The target was prefoldin subunit alpha: MENESRVNVTEELNYLRSLIESIDGQVNTLIRGLEELRKAHLALTDTNLAVSKETRVAIGAGIFMEATLKLDGKLLVPIGSDIFIHEDPAAARTRLEENMKEVETSISGLNSQRDEISRRYDTILAAAQSQSGENRDVRRNQK

The starting binder was a nanobody: DVQLQASGGGSVQAGGSLRLSCVASQNISDLYMMGWYRQVPGSQRERVALIAGILIEYAGSVEGRFTISRDNAKNSIYLQMNNLKPEDSAVYYCRALKNGFYWGQGTQVTVSS

Here is the predicted structure of the unmutated complex.
């Protein structure tokens, strides 16, 4: 019975640690997604881009194409399934800000769950260590 | 580019159930945050459910009635909708995050009283 309880505690601790590692990976992934949203947001607020009509586009193997930006006041925005819509830069910036907040909130939610799991891990570990110490203390007190 | 296909909508009487499916063109392990959204004509889309790893969140209006899940082998997420109410009537969309947010096409859910 006690050996089965110790094995079950070990399995629970291993499970909680694996959840923490999974959360850490997902937070890192969401941070990368947030960086992409921030790049798009910056491009839409950069006044140098707004006045620039010419740029170079890398096409691989160190080869560049010269390109002219289309400054017609609308953006082509993907909505999925290879479908695109035209969107005003101001509307696109607002939508990006909302999406960035959503990702930031999700990261905060994951970090909160990580903290809760870490506290549960520590509580279980301390209880298991305290039970072992109490047994040793009782035996040692028989002087 | 991420392609998402939502399905499973339909008409149901109040108190009924529906299960929505959303199939991704890529492994959903590469899709870091997925969710279900709904939109009533004249309103903005609202988030119904979110799944990001072990993080699962629901809108308060659907908590306890709706369940989001994922099946990595089928590259799919699902929305099980139980005890449906007329106010749940909307077009439902799935969405995924990779290098940006991508939407599936909507599927209509209609709940009659």
């Amino acid at each position: 019975m006690e050996n089965e309880s110790r094995v079950n505690v070990t399995e629970e601790l291993n499970y909680l640690r694996s959840l923490i590692e999974s959360i850490d990976g997902q937070v890192n992934t969401l941070i990368r997604g947030l960086e992409e949203l921030r790049k798009a947001h910056l491009a839409l607020t950069d006044t140098n881009l707004a006045v620039s009509k010419e740029t170079r586009v890398a096409i691989g193997a160190g080869i560049f194409m010269e390109a002219t930006l289309k400054l017609d006041g609308k953006l082509l925005v993907p909505i999925g399934s290879d479908i695109f819509i035209h969107e005003d830069p101001a509307a696109a910036r607002t939508r990006l800000e909302e999406n960035m907040k959503e990702v930031e909130t999700s990261i905060s939610g994951l970090n909160s769950q990580r903290d809760e799991i870490s506290r549960r891990y520590d509580t279980i570990l301390a209880a298991a260590q305290s039970q072992s110490g109490e047994n040793r203390d009782v035996r040692r007190n028989q002087k | 580019d991420v392609q998402l296909q939502a399905s499973g909508g339909g008409s149901v009487q109040a108190g009924g159930s529906l299960r929505l499916s959303c199939v991704a063109s890529q492994n959903i392990s590469d899709l870091y945050m997925m969710g279900w959204y709904r939109q009533v004509p004249g309103s903005q889309r609202e988030r119904v459910a979110l799944i990001a790893g072990i993080l699962i969140e629901y809108a308060g209006s659907v908590e306890g009635r709706f369940t989001i899940s994922r099946d990595n082998a089928k590259n799919s997420i699902y929305l099980q909708m139980n005890n449906l109410k007329p106010e749940d009537s909307a077009v439902y969309y799935c969405r995924a995050l990779k290098n940006g947010f991508y939407w599936g096409q909507g599927t209509q859910v209609t709940v009659s009283s």

The site spanned the target's helices around Ile23 to Leu30 and Asn99 to Leu110, plus a strand and loop at Ile79 to Asp82. The binder's CDR loops lay against the helices, its Tyr37, Arg47 and Arg95 converged on target Glu102, and its Trp103 made a backbone hydrogen bond with target Ile79. Numbering is sequential along each chain, not by an antibody scheme. All structures and changes in binding were computed, not measured.

## Trial 1: Y32A and L97N

With Y32A and L97N, the binder was predicted to bind less tightly. Tyr32 had rested on target Thr29, and Leu97 had grazed target Leu30 and Val103. The variant had no reliable pose, perhaps because both swaps removed nonpolar surface.

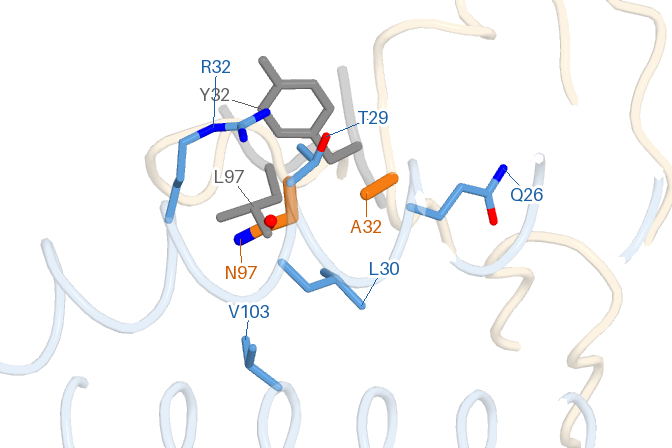
Y32A and L97N near target Thr29, Leu30 and Val103, with old side chains gray, new ones orange and target residues blue. Here and below, any dashes link polar atoms that lie close in one sampled model; the text counts only contacts that most of the models share.

## Trial 2: Y32F and A52S

After Y32F and A52S, the modelled interface was less stable. The ring beside target Thr29 lost its hydroxyl, while Ala52, which had brushed target Gln26 and Leu110, gained one. Without a dependable pose, the cause stayed unclear.

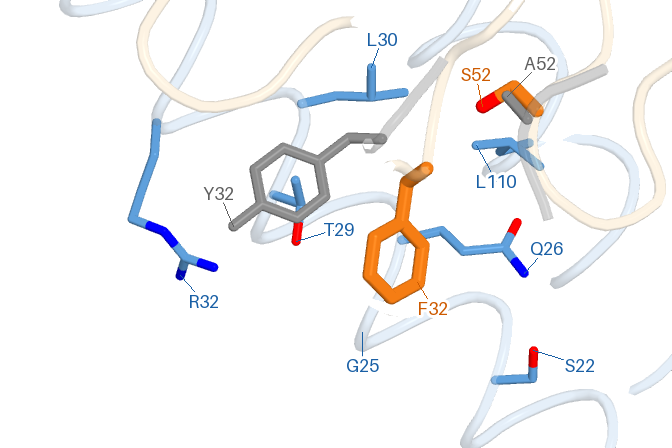
Y32F and A52S near target Gln26, Thr29 and Leu110.

## Trial 3: G53S and L55H

When G53S and L55H were applied, contact was expected to weaken. Gly53 had skimmed target Gln26, and Leu55 had packed against target Ser106 and Leu110. The new contacts were uncertain, but polar histidine may have been a poorer partner for that target leucine.

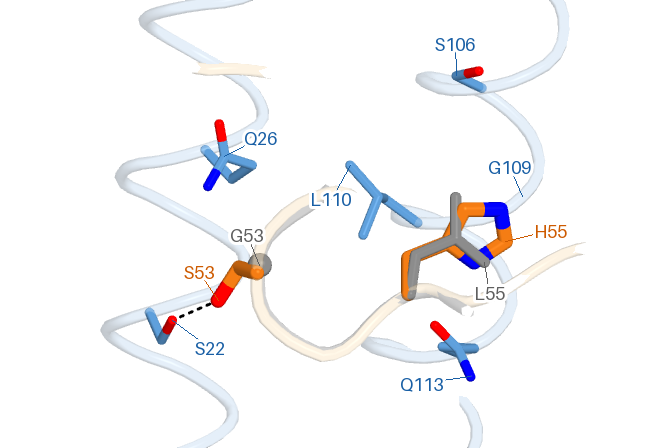
G53S and L55H near target Gln26, Ser106 and Leu110.

## Trial 4: L55I and N99D

Following L55I and N99D, predicted binding was worse than the starting design's, with no clear pose. Isoleucine moved a branch point beside target Ser106 and Leu110. Binder Asn99 had lightly touched target Glu36, so aspartate may have introduced charge repulsion.

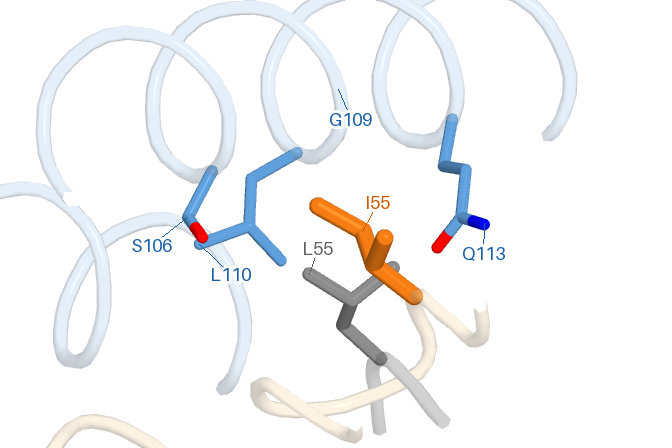
L55I beside target Ser106, Gly109 and Leu110.

## Trial 5: L55H and F101W

For the L55H and F101W variant, expected binding was weaker. Histidine again replaced the leucine on target Leu110, while tryptophan enlarged a ring that had lain against target Asn99 and Val103. Polarity or crowding could have been responsible, but no trustworthy pose distinguished them.

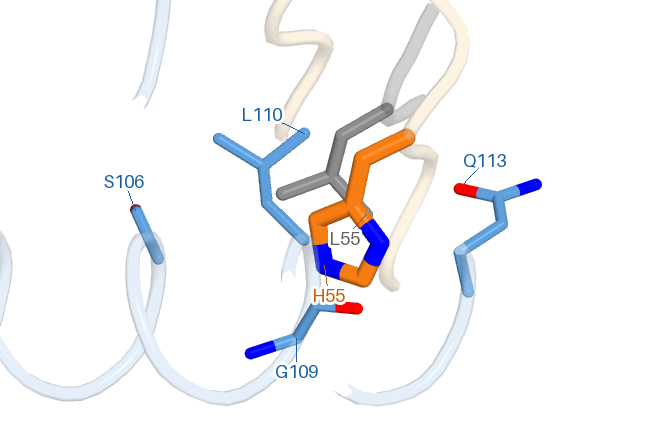
L55H beside target Ser106, Leu110 and Gln113.

## Trial 6: A52Q and I54N

With A52Q and I54N, the modelled binder held on less tightly. Its placement was uncertain, but asparagine probably sacrificed Ile54's hydrophobic contact with target Ile23, and glutamine needed more room near target Gln26 and Leu110. The starting design remained the best design so far.

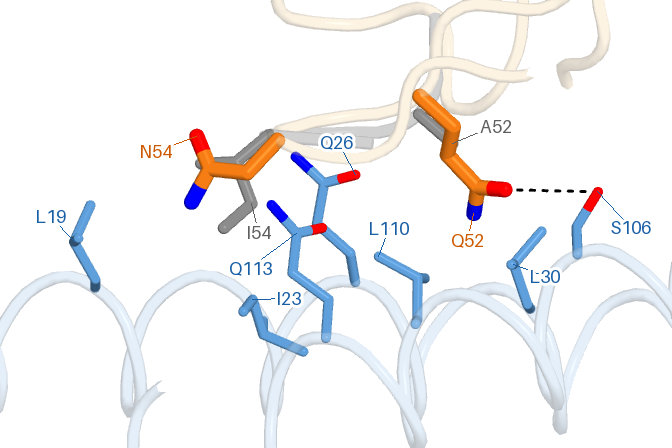
A52Q and I54N near target Ile23, Gln26 and Leu110.

## Trial 7: Y32L and K98Y

After Y32L and K98Y, the predicted interface was far more stable. Where Tyr32 had packed only against target Thr29, Leu32 also reached Gln26 and Leu30. Tyr98, like the lysine before it, merely grazed target Gly33. Elsewhere, binder Asp1 gained packing against target Gly80 and Asp82, and binder Val2 a backbone hydrogen bond with target Ser81.

The contacts suggested that leucine fitted between the helix's turns better than a flat ring, although neither swap was tested alone. Both were carried forward.

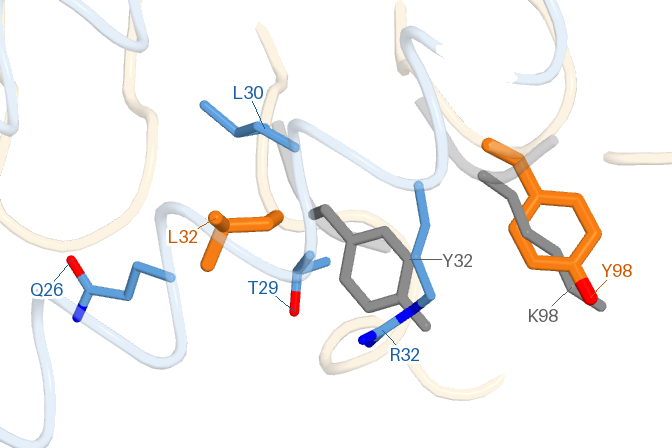
Y32L and K98Y with target Gln26, Thr29 and Leu30.

## Trial 8: L32Y and M33L

When L32Y and M33L were applied, contact was predicted to weaken sharply, and no reliable pose emerged. Restoring tyrosine presumably undid Leu32's broader packing. Leucine may also have lacked the reach of Met33, which had spanned target Leu30, Glu102, Val103 and Ser106.

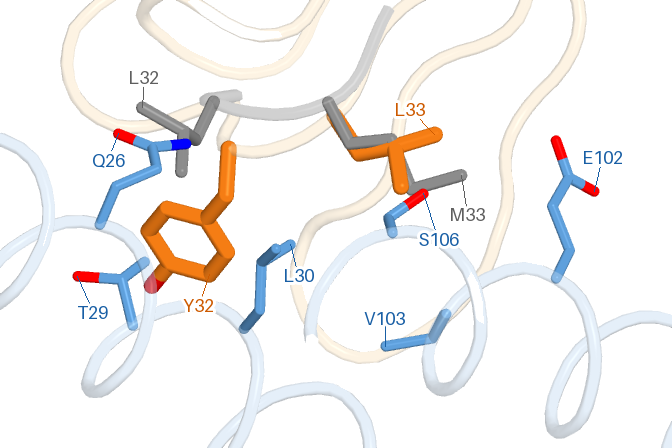
L32Y and M33L near target Thr29, Leu30 and Val103.

## Trial 9: R95H and L97M

Following R95H and L97M, computed binding was far worse than for the best design so far. Arg95 had formed a hydrogen bond with target Asn99 and a salt bridge with Glu102, while Leu97 had packed against target Val103. Shorter, mostly neutral histidine probably could not keep that bridge, though the pose was unresolved and methionine may have contributed.

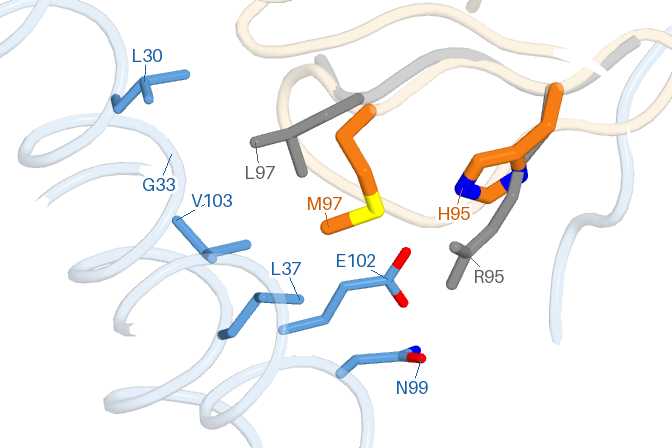
R95H and L97M laid onto the earlier design's pose, near target Asn99, Glu102 and Val103.

## Trial 10: G53F and Y102I

For the G53F and Y102I variant, expected binding was weaker. Phe53 packed against target Leu19, Ser22, Ile23 and Gln26, where glycine had only brushed Gln26. Ile102 lay on target Ile79 and Gly80, whereas tyrosine had covered Pro78 and Gly80.

Meanwhile, binder Asp1 lost its packing on target Gly80 and its hydrogen bond to the Asp82 backbone, and binder Leu32 lost target Gln26. The new contacts may have come at the expense of more useful ones.

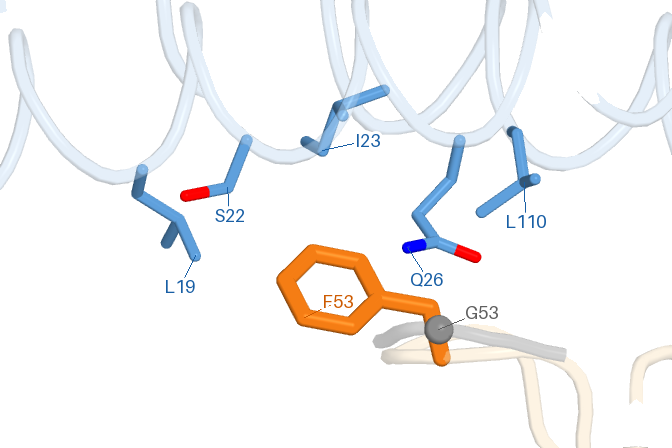
G53F beside target Leu19, Ser22, Ile23 and Gln26.

## Trial 11: I54V and L97R

With I54V and L97R, the binder was predicted to bind much less tightly and could not be placed reliably. Valine shortened a side chain that had reached target Ile23 and Gln113. Arginine brought charge to Leu97's nonpolar contact with target Val103, plausibly a costly mismatch.

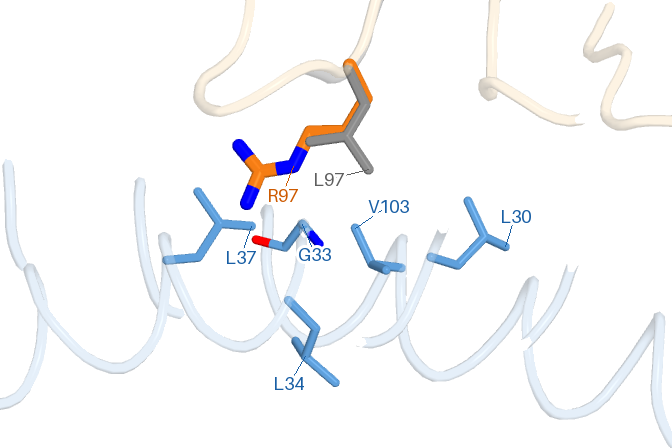
L97R laid onto the earlier design's pose, near target Leu30, Leu37 and Val103.

## Trial 12: L32T and G53K

After L32T and G53K, the modelled interface was far less stable and its geometry uncertain. Threonine probably covered target Gln26, Thr29 and Leu30 less well than leucine, while lysine added a long, charged chain beside target Gln26.

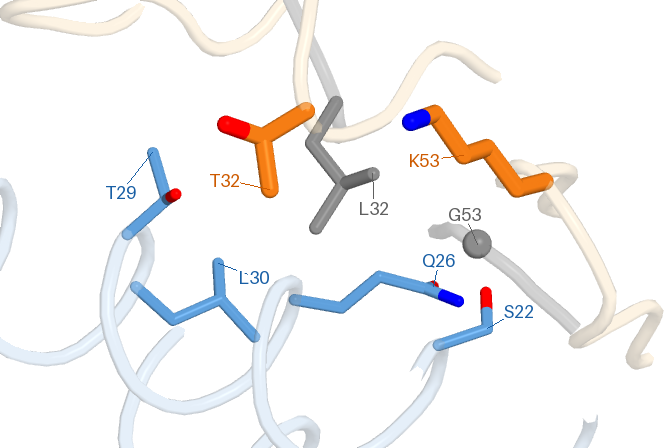
L32T and G53K near target Gln26, Thr29 and Leu30.

## Trial 13: L55F and F101Y

When L55F and F101Y were applied, contact was expected to weaken greatly. Leu55 had fitted against target Ser106, Gly109 and Leu110, where a rigid ring may have been too bulky. Tyrosine added a hydroxyl near target Asn99 and Val103. No dependable pose separated these effects.

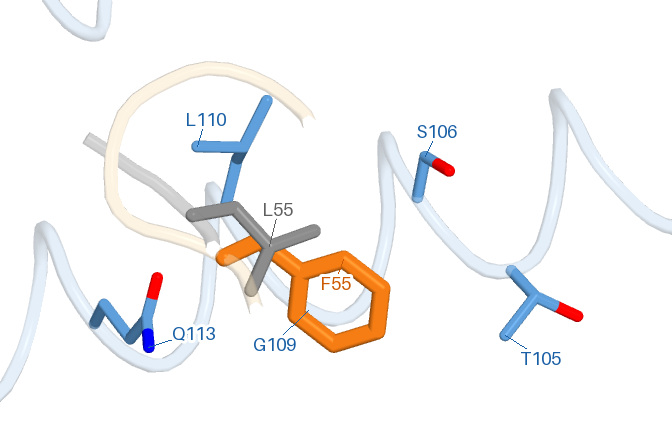
L55F beside target Ser106, Gly109 and Leu110.

## Trial 14: L55P and N99T

Following L55P and N99T, predicted binding was far worse, with no settled pose. Proline may have bent the loop and given up leucine's reach toward target Leu110. Threonine replaced binder Asn99, which had rested against target Glu36.

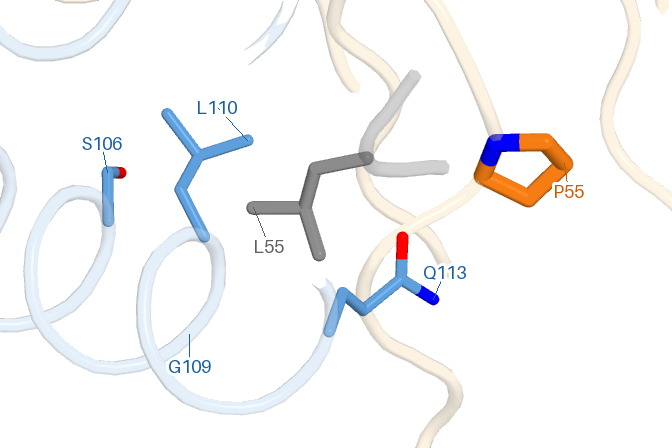
L55P beside target Ser106, Gly109 and Leu110.

## Trial 15: S29A and M33F

For the S29A and M33F variant, expected binding was stronger than for the best design so far. Neither serine nor alanine at binder position 29 touched the target consistently. Phe33 kept methionine's contacts with target Leu30, Glu102 and Ser106 but lost Val103. A rigid ring may have filled the space between the helices better, though an indirect effect of Ala29 remained possible. Both swaps were carried forward.

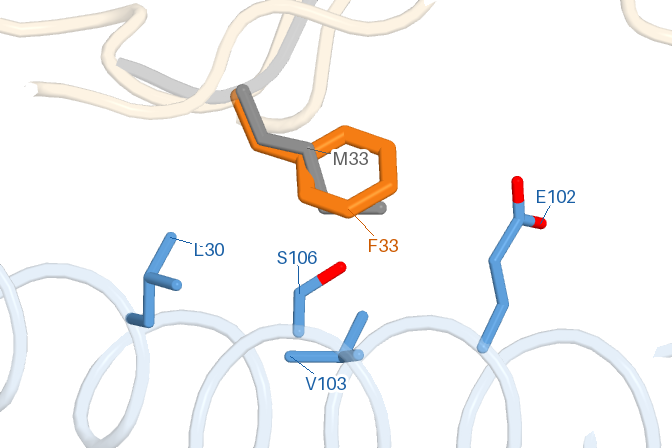
M33F among target Leu30, Glu102, Val103 and Ser106.

## Trial 16: L32Y and G53D

With L32Y and G53D, the modelled binder held on far less tightly and had no clear placement. Tyrosine again displaced the leucine lying across target Gln26, Thr29 and Leu30. Aspartate may also have paid a penalty for burying charge near target Gln26.

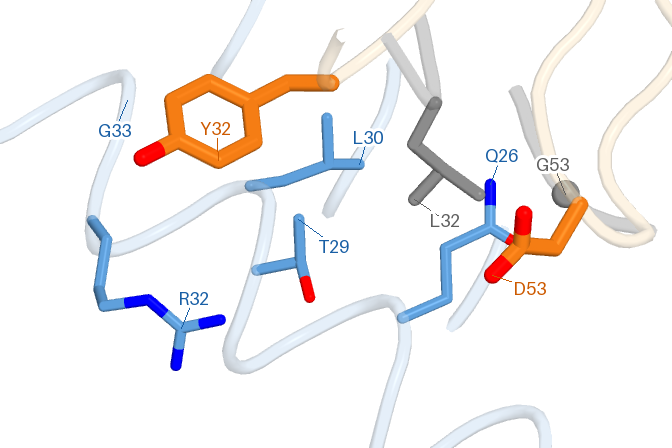
L32Y and G53D near target Gln26, Thr29 and Leu30.

## Trial 17: L32M and L55V

After L32M and L55V, the predicted interface was less stable. Met32 retained leucine's partners, but Val55 lost target Ser106 while keeping Gly109 and Leu110. Binder Phe33 gained target Val103, and binder Leu97 gained target Gly33. Valine's shorter reach or methionine's flexibility may have outweighed those gains, and neither swap was kept.

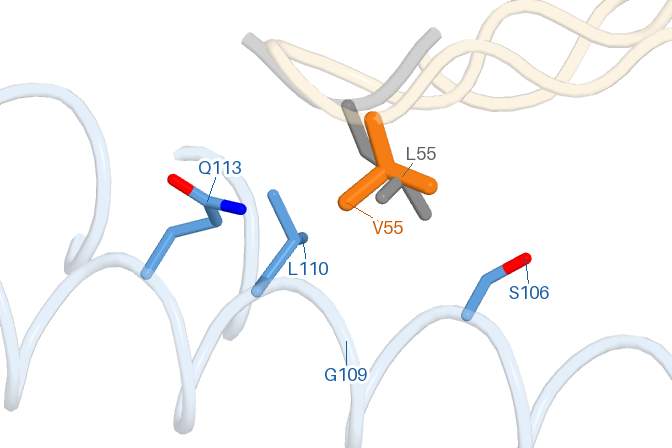
L55V beside target Ser106, Gly109 and Leu110.

## The resulting design

The best design overall came from trial 15 and carried S29A, Y32L, M33F and K98Y. Its predicted binding was far better than the starting design's, with moderate confidence in the modelled interface.

Its sequence was: DVQLQASGGGSVQAGGSLRLSCVASQNIADLLFMGWYRQVPGSQRERVALIAGILIEYAGSVEGRFTISRDNAKNSIYLQMNNLKPEDSAVYYCRALYNGFYWGQGTQVTVSS

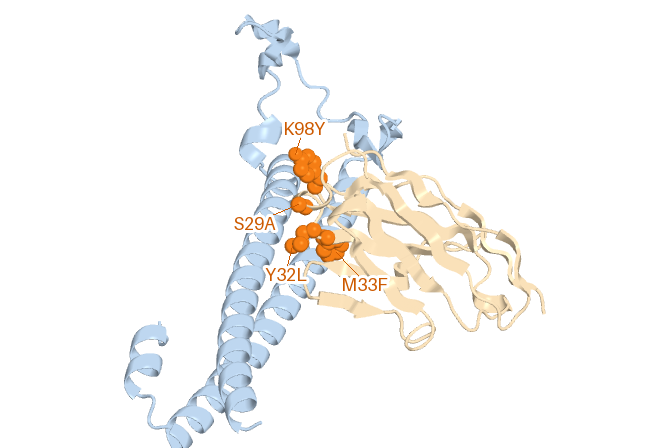
The final complex, with the target pale blue, the binder pale orange and side chains changed from the start as orange spheres.

For this target, the predictions favored closely fitted hydrophobic side chains against the helices: binder Leu32 across target Gln26, Thr29 and Leu30, Phe33 between the helices, Ile54 on target Ile23, Leu55 on target Leu110, and Leu97 and Phe101 on target Val103. The favored design also kept binder Tyr37, Arg47 and Arg95 around target Glu102, with backbone hydrogen bonds from binder Val2 and Trp103 to target Ser81 and Ile79.

The predictions disfavored variants that made those hydrophobic positions polar or charged, replaced binder Leu55 even with another nonpolar residue, added a side chain at binder Gly53, or removed binder Arg95. Because swaps always came in pairs, each preference was an inference, best supported at repeatedly varied positions such as 32, 53 and 55.